# Mutating a minibinder against a DUF1641 domain-containing protein

A methionine sits among glutamates and lysines on the helical surface of the target, a DUF1641 domain-containing protein from *Caminibacter mediatlanticus*. A 78-residue minibinder was mutated against this site. All structures and outcomes described here were computed, and none was measured.

Target sequence: MNKLFFKIVDKIAKKRELIILDIFVYYCSYIVSKENIDNLLKNLNLEIKEKEALNSFFKIIDEEDVEVIINNLMEFVDDYDKASETLSLFFTSFIPKDILLSKDADKIKDSLKVYPKEIQEAIIKSLEMLSAVKLLNKNDKKEIIKEVIRTILILIKIIKVMDET

Starting binder sequence: SETERAVEELHRIAEEAVRRLAEARSPDEARRIYRELLARADEVVRRNPGNQEVIHAGGLSRFHVARAKFEALKRLQQ

Modelled complex:
Amino acid sequence: MNKLFFKIVDKIAKKRELIILDIFVYYCSYIVSKENIDNLLKNLNLEIKEKEALNSFFKIIDEEDVEVIINNLMEFVDDYDKASETLSLFFTSFIPKDILLSKDADKIKDSLKVYPKEIQEAIIKSLEMLSAVKLLNKNDKKEIIKEVIRTILILIKIIKVMDET
Amino acid sequence: SETERAVEELHRIAEEAVRRLAEARSPDEARRIYRELLARADEVVRRNPGNQEVIHAGGLSRFHVARAKFEALKRLQQ
Repeated sequence: MNKLFFKIVDKIAKKRELIILDIFVYYCSYIVSKENIDNLLKNLNLEIKEKEALNSFFKIIDEEDVEVIINNLMEFVDDYDKASETLSLFFTSFIPKDILLSKDADKIKDSLKVYPKEIQEAIIKSLEMLSAVKLLNKNDKKEIIKEVIRTILILIKIIKVMDET
Repeated sequence: SETERAVEELHRIAEEAVRRLAEARSPDEARRIYRELLARADEVVRRNPGNQEVIHAGGLSRFHVARAKFEALKRLQQ
């Protein structure tokens, strides 16, 4: 059942010159930044059935076991350098846009101090790791991509709990 | 409590990863240490099903183990 939805979302993404991880990152970034996801999806010119499929996919991201989500996503990832670039965009969603555009490392680190220190470290170190993933062989790249996806899924769960309190 | 003990064990696994992976002498050794420590972290989470605090701490512990492996692999390629 879940595998079918991942195939549908992969097809939706490829039709628009995206990868499945772009859709995944759009949704996860919305959870962090509270940006209106409907505006992002509007730019994709989705048909009604495509919108329904994406809503089902987002529900799977919210509710399914982390390992199931990772395994299904990885079936559609064949360019690990591109994947690392896409996944890096998620971590920038924690940083206000004007501070990110300043490219001032101290200001960026300071902006993250609203989060617990373990989360701050996870964001910074994930960005560092993803920027250098191309130095690794294919199998090591794949394993790092899997671990970063897992980290993203854990971070959005933590953010949801923080938002509820 | 059981939750506090599980979280503490996950923190210790992450600390062990930093120490052992900093001293790994080959990529194969780094991958072996990584898999060993991931298996231990996963067992802690498995013993605490449905415990969100343990699940979150487990994910962060795995992240630190993966990061320590990444740093070791990067060092050993040079």

Each design was built on the current lead and compared with it, beginning with the starting binder. All mutations were in the binder.

## 1. N48H/R67H

N48, in a loop, had no steady target contact, while R67 in helix 3 packed on target K125 and M129. Next to the starting binder, this variant was predicted to bind far better, and it became the lead. H67 kept both contacts, H48 made none, and binder H64 left target E121. Removing a positive charge beside K125 may have helped, but neither mutation was tested alone.

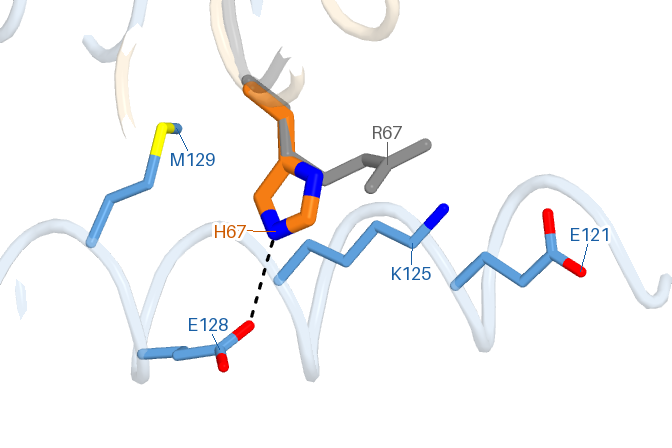
R67H near target E121, K125, E128 and M129, with the old side chain gray, the new one orange and target residues blue. In every panel, a dashed line is a polar contact in that particular model; the text follows the consensus of the predictions, so the two can differ.

## 2. R31H/R62Q/A66N

R31 in helix 2 formed a salt bridge with target D140. In helix 3, R62 bridged to target E147 and lay against R150, while A66 packed on E147. When modeled, the mutations appeared to impair binding severely, and the lead was kept. No reliable pose emerged. Losing two salt bridges was a plausible cause, although N66 may also have crowded the interface.

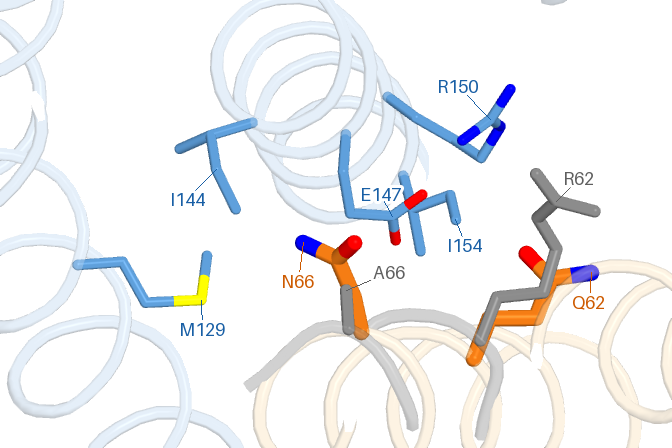
A66N and R62Q near target M129, I144, E147, R150 and I154.

## 3. K69F

K69 in helix 3 only grazed target E143. The K69F variant was expected to bind far more tightly than the current lead, and replaced it. F69 lightly touched target D140 and I144. The ring may have covered some nonpolar surface at I144, but such faint contacts did not explain the size of the gain.

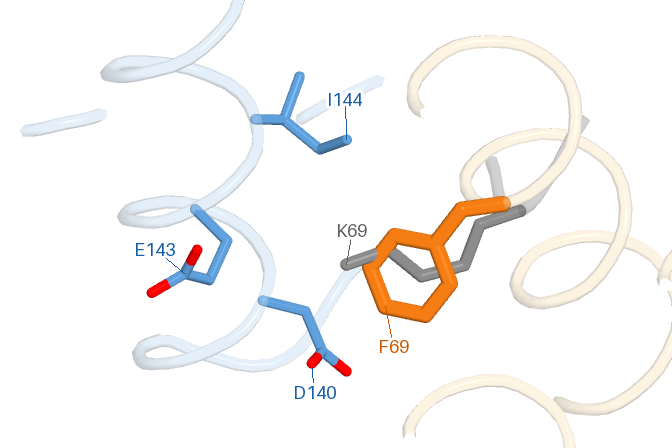
K69F near target D140, E143 and I144.

## 4. I55A/L73H/K74H

In helix 3, I55 brushed target I154, L73 packed on target L136 and D140, and K74 brushed target A132 and L135. Next to the current lead, the variant was predicted to bind far worse and was dropped. It could not be placed confidently on the target. A polar histidine may have suited L136 poorly, though the three effects were not separated.

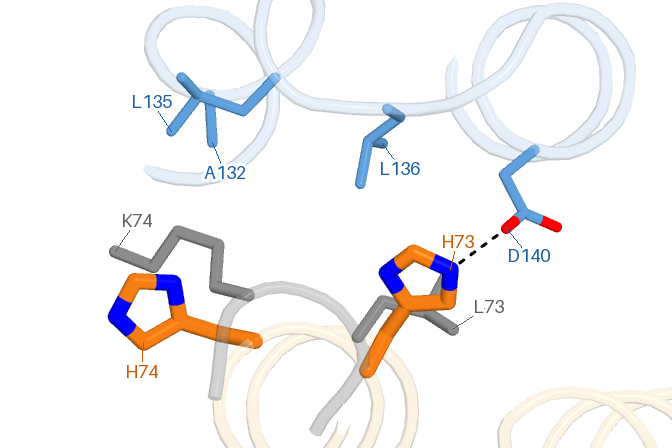
L73H and K74H near target A132, L135, L136 and D140.

## 5. R31L/Q77N

R31 paired with target D140, and Q77, in the terminal loop, rested on target L136. In the model, these mutations appeared to weaken binding greatly, so the lead stood. The binding mode became uncertain. Leucine could not supply the salt bridge, and the shorter asparagine might not have reached L136.

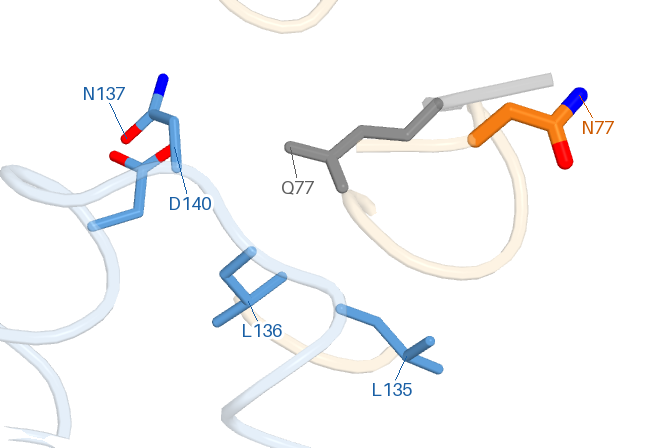
Q77N near target L135, L136, N137 and D140, with the variant laid onto the earlier design's pose.

## 6. H56F/L60V/A66V

Along helix 3, H56 packed on target I158 and V161, L60 on target E118 and I158, and A66 on target E147. The variant was expected to bind far less tightly than the current lead and was set aside. F56 merely skimmed target K157, V60 had no steady contact, and V66 stayed on E147. Binder Y34 lost its hydrogen bond to E147, and binder F63 left target S126. Poorer nonpolar packing around I158 probably contributed.

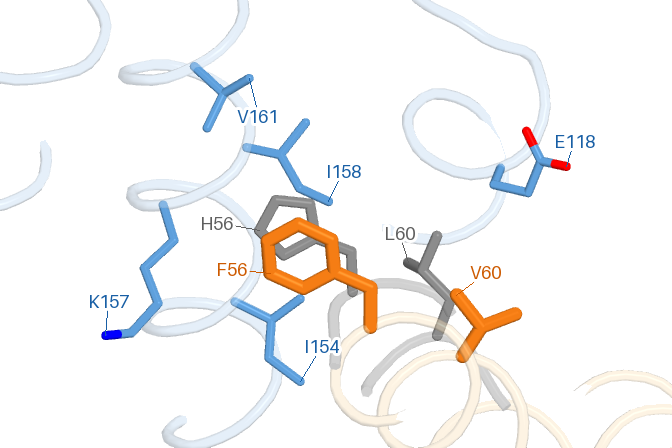
H56F and L60V near target E118, I154, K157, I158 and V161.

## 7. H56L/F63Q/A66H

F63, in the middle of helix 3, packed on target A122, K125, S126, M129 and T151. H56 lay on target I158 and V161, and A66 on target E147. Against the current lead, predicted binding was far worse, and the design was discarded. No dependable pose was found. Glutamine probably could not fill the ring's place, although L56 or the bulkier H66 may have shared the blame.

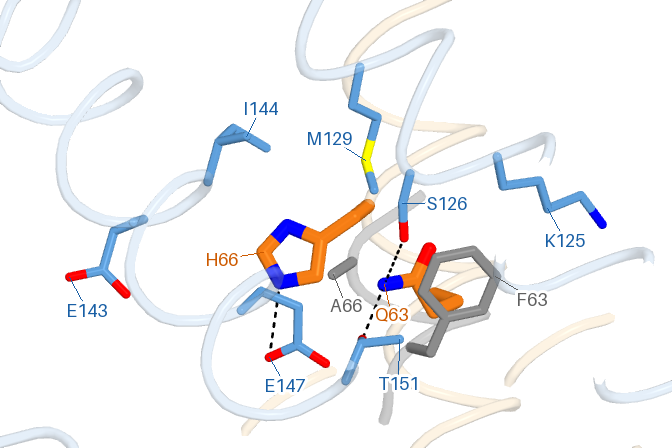
F63Q and A66H near target K125, S126, M129, E143, I144, E147 and T151.

## 8. R62Y

R62 formed a salt bridge with target E147 while packing against the like-charged target R150. Modeled alone, R62Y appeared to impair binding severely and was not kept. The complex had no well-defined pose. This suggested that pairing with E147, which neutral tyrosine could not do ionically, outweighed any repulsion from R150.

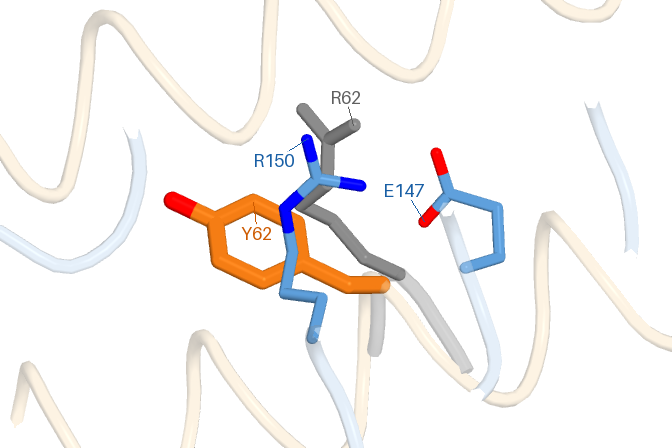
R62Y near target E147 and R150.

## 9. L38Q/H56V/F70L

L38 in helix 2 grazed target E147. In helix 3, H56 packed on target I158 and V161, and F70 on target M129, A132 and L136. The variant was expected to bind more tightly than the current lead, and all three mutations were carried forward.

Q38 still grazed E147, L70 kept the ring's partners, and V56 packed on target I154, K157 and I158. Binder L60 moved from target E118 to I154, binder Y34 shifted from E147 to target E143, and binder Q52 gained a hydrogen bond to K157. A closer fit around I154 may have helped, but the gain could not be assigned to one mutation.

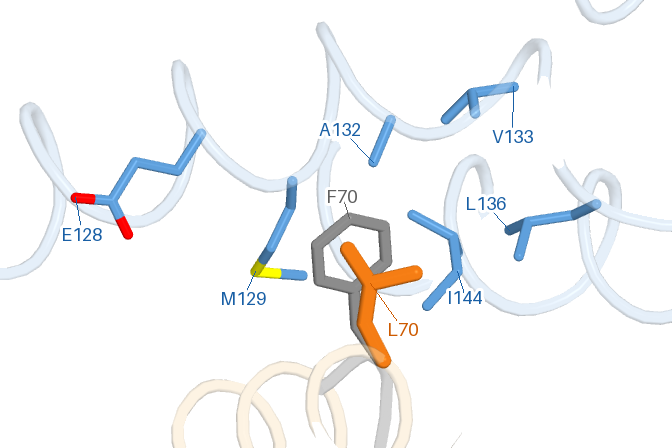
F70L near target E128, M129, A132, V133, L136 and I144.

## 10. F63Y

F63 sat among target A122, K125, S126, M129 and T151. Next to the current lead, the F63Y variant was predicted to bind far worse and was rejected. Y63 retained only A122 and K125. Binder Y34 regained its hydrogen bond to target E147, but binder V56 and H64 left target K157 and E121, respectively. The added hydroxyl probably did not fit the pocket and displaced the ring.

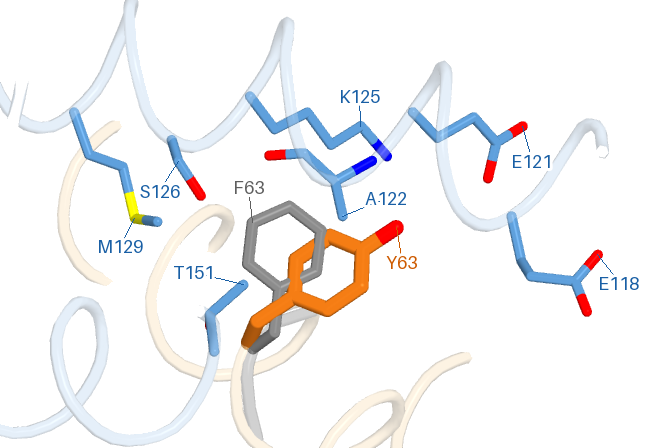
F63Y near target E118, E121, A122, K125, S126, M129 and T151.

## 11. F63W

The same phenylalanine, in its pocket beside target M129, was changed to tryptophan. This too appeared to impair modeled binding greatly, and F63 stayed. W63 packed on target E121, A122, K125, M129 and T151 and hydrogen-bonded to S126, yet binder V56 and H64 again lost target K157 and E121. Despite its many contacts, the larger ring may have disturbed the seating of helix 3.

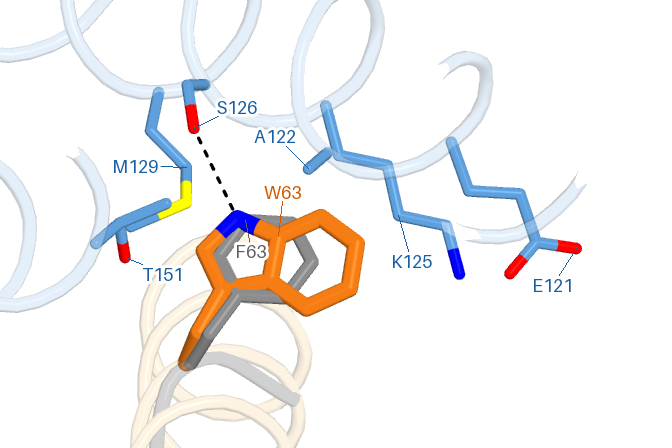
F63W near target E121, A122, K125, S126, M129 and T151.

## 12. L60H/F69G/Q78V

L60 packed on target I154, F69 lightly touched target D140 and I144, and the terminal Q78 had no steady partner. The variant was expected to bind far less tightly than the current lead and went no further. H60 only brushed target E121, while G69 and V78 made no lasting contact. Binder Y34 and Q52 lost their hydrogen bonds to target E143 and K157. Lost nonpolar packing and a helix loosened by glycine were both plausible causes.

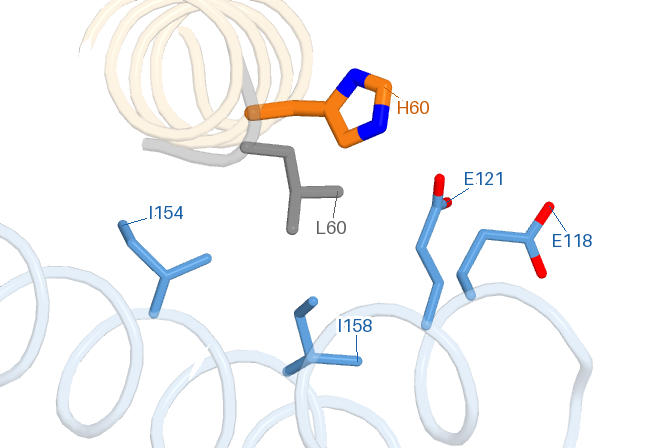
L60H near target E118, E121, I154 and I158.

## 13. R62P

R62 packed on target E147 and R150 and held its salt bridge to E147. Compared with the current lead, R62P was predicted to bind far worse and was dropped. Its position on the target was unresolved. Like tyrosine, proline removed the charge, and it probably also distorted helix 3.

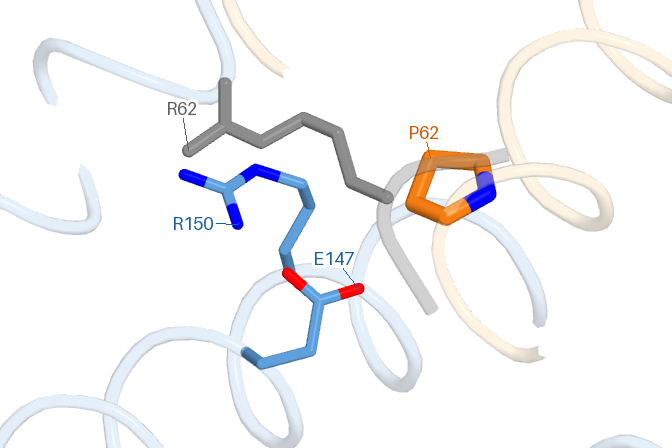
R62P near target E147 and R150.

## 14. R31T/Y34N/I55W

In helix 2, R31 bridged to target D140, and Y34 packed on and hydrogen-bonded to target E143. I55 in helix 3 grazed target I154 and K157. The mutations appeared to weaken modeled binding severely, leaving the lead unchanged. No trustworthy pose resulted. Both shorter side chains probably fell short of their acidic partners, and W55 may have been too bulky.

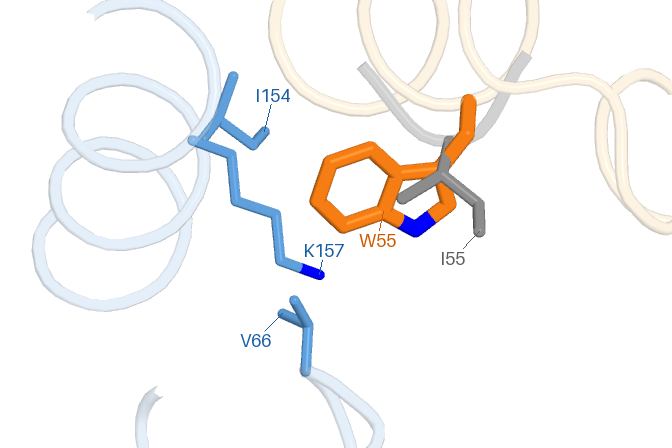
I55W near target V66, I154 and K157.

## 15. Q52L/K74V

Near opposite ends of helix 3, Q52 hydrogen-bonded to target K157 and K74 skimmed target A132. The variant was expected to bind about as well as the current lead, which was retained. L52 packed on K157, and V74 on target L135. Binder Y34 and Q38 gained hydrogen bonds to target E147, while binder V56 left K157 and binder H67 lost a hydrogen bond to target E128. Binder E71 also moved away from the like-charged E128. These gains and losses may have canceled.

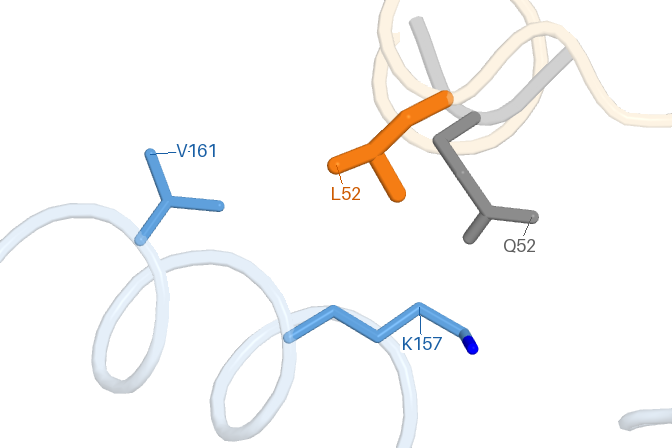
Q52L near target K157 and V161.

## 16. V56L

V56 packed on target I154, K157 and I158. Next to the current lead, the V56L variant was predicted to bind worse and was not adopted. L56 kept the same partners, and binder Y34 gained a hydrogen bond to target E147. However, binder Q52, H64 and H67 lost their links to target K157, E121 and E128, respectively. The longer side chain may have nudged helix 3 out of place.

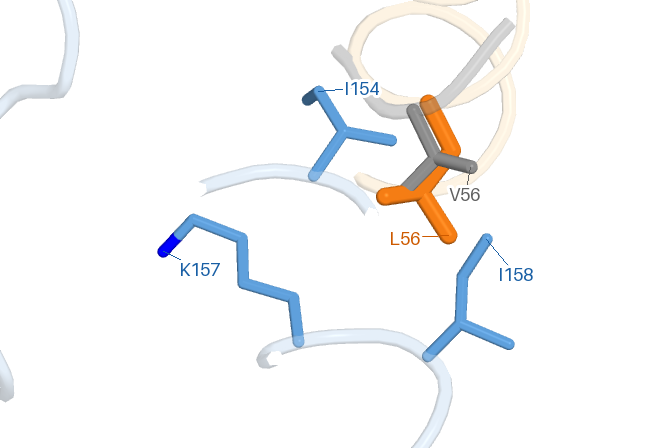
V56L near target I154, K157 and I158.

## What the predictions favored

Design 9 was the best overall, carrying L38Q/N48H/H56V/R67H/K69F/F70L. It had a confidently modeled interface and was predicted to bind far better than the starting binder.

Final binder sequence: SETERAVEELHRIAEEAVRRLAEARSPDEARRIYRELQARADEVVRRHPGNQEVIVAGGLSRFHVAHAFLEALKRLQQ

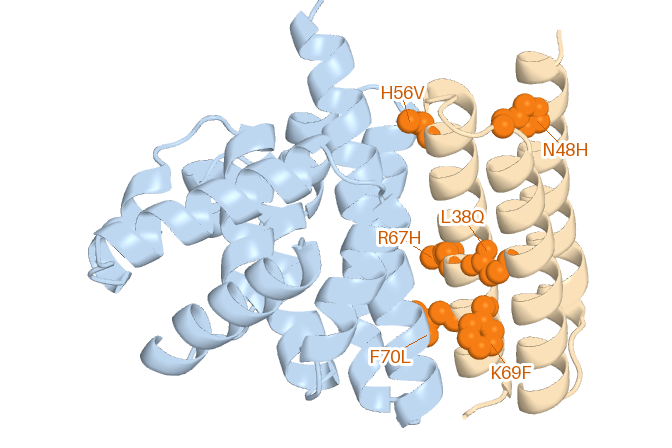
The final complex, with the target pale blue, the binder pale orange and side chains that differ from the start as orange spheres.

Helix 3 carried most of the interface. Single mutations showed that the predictions favored phenylalanine at 63, in the pocket beside target M129, and arginine at 62, opposite target E147. They also preferred valine to leucine at 56 and phenylalanine to lysine at 69.

Combined mutations gave less certain support for R31 opposite target D140, Y34 beside target E143, a small residue at 66, histidine at 67, and leucines at 60, 70 and 73 against the nonpolar patches around target I154 and L136. Positions 52 and 74 tolerated a joint change to nonpolar residues. The predictions argued against giving up either salt bridge, enlarging the ring at 63, placing polar residues on those patches, or putting proline or glycine in helix 3.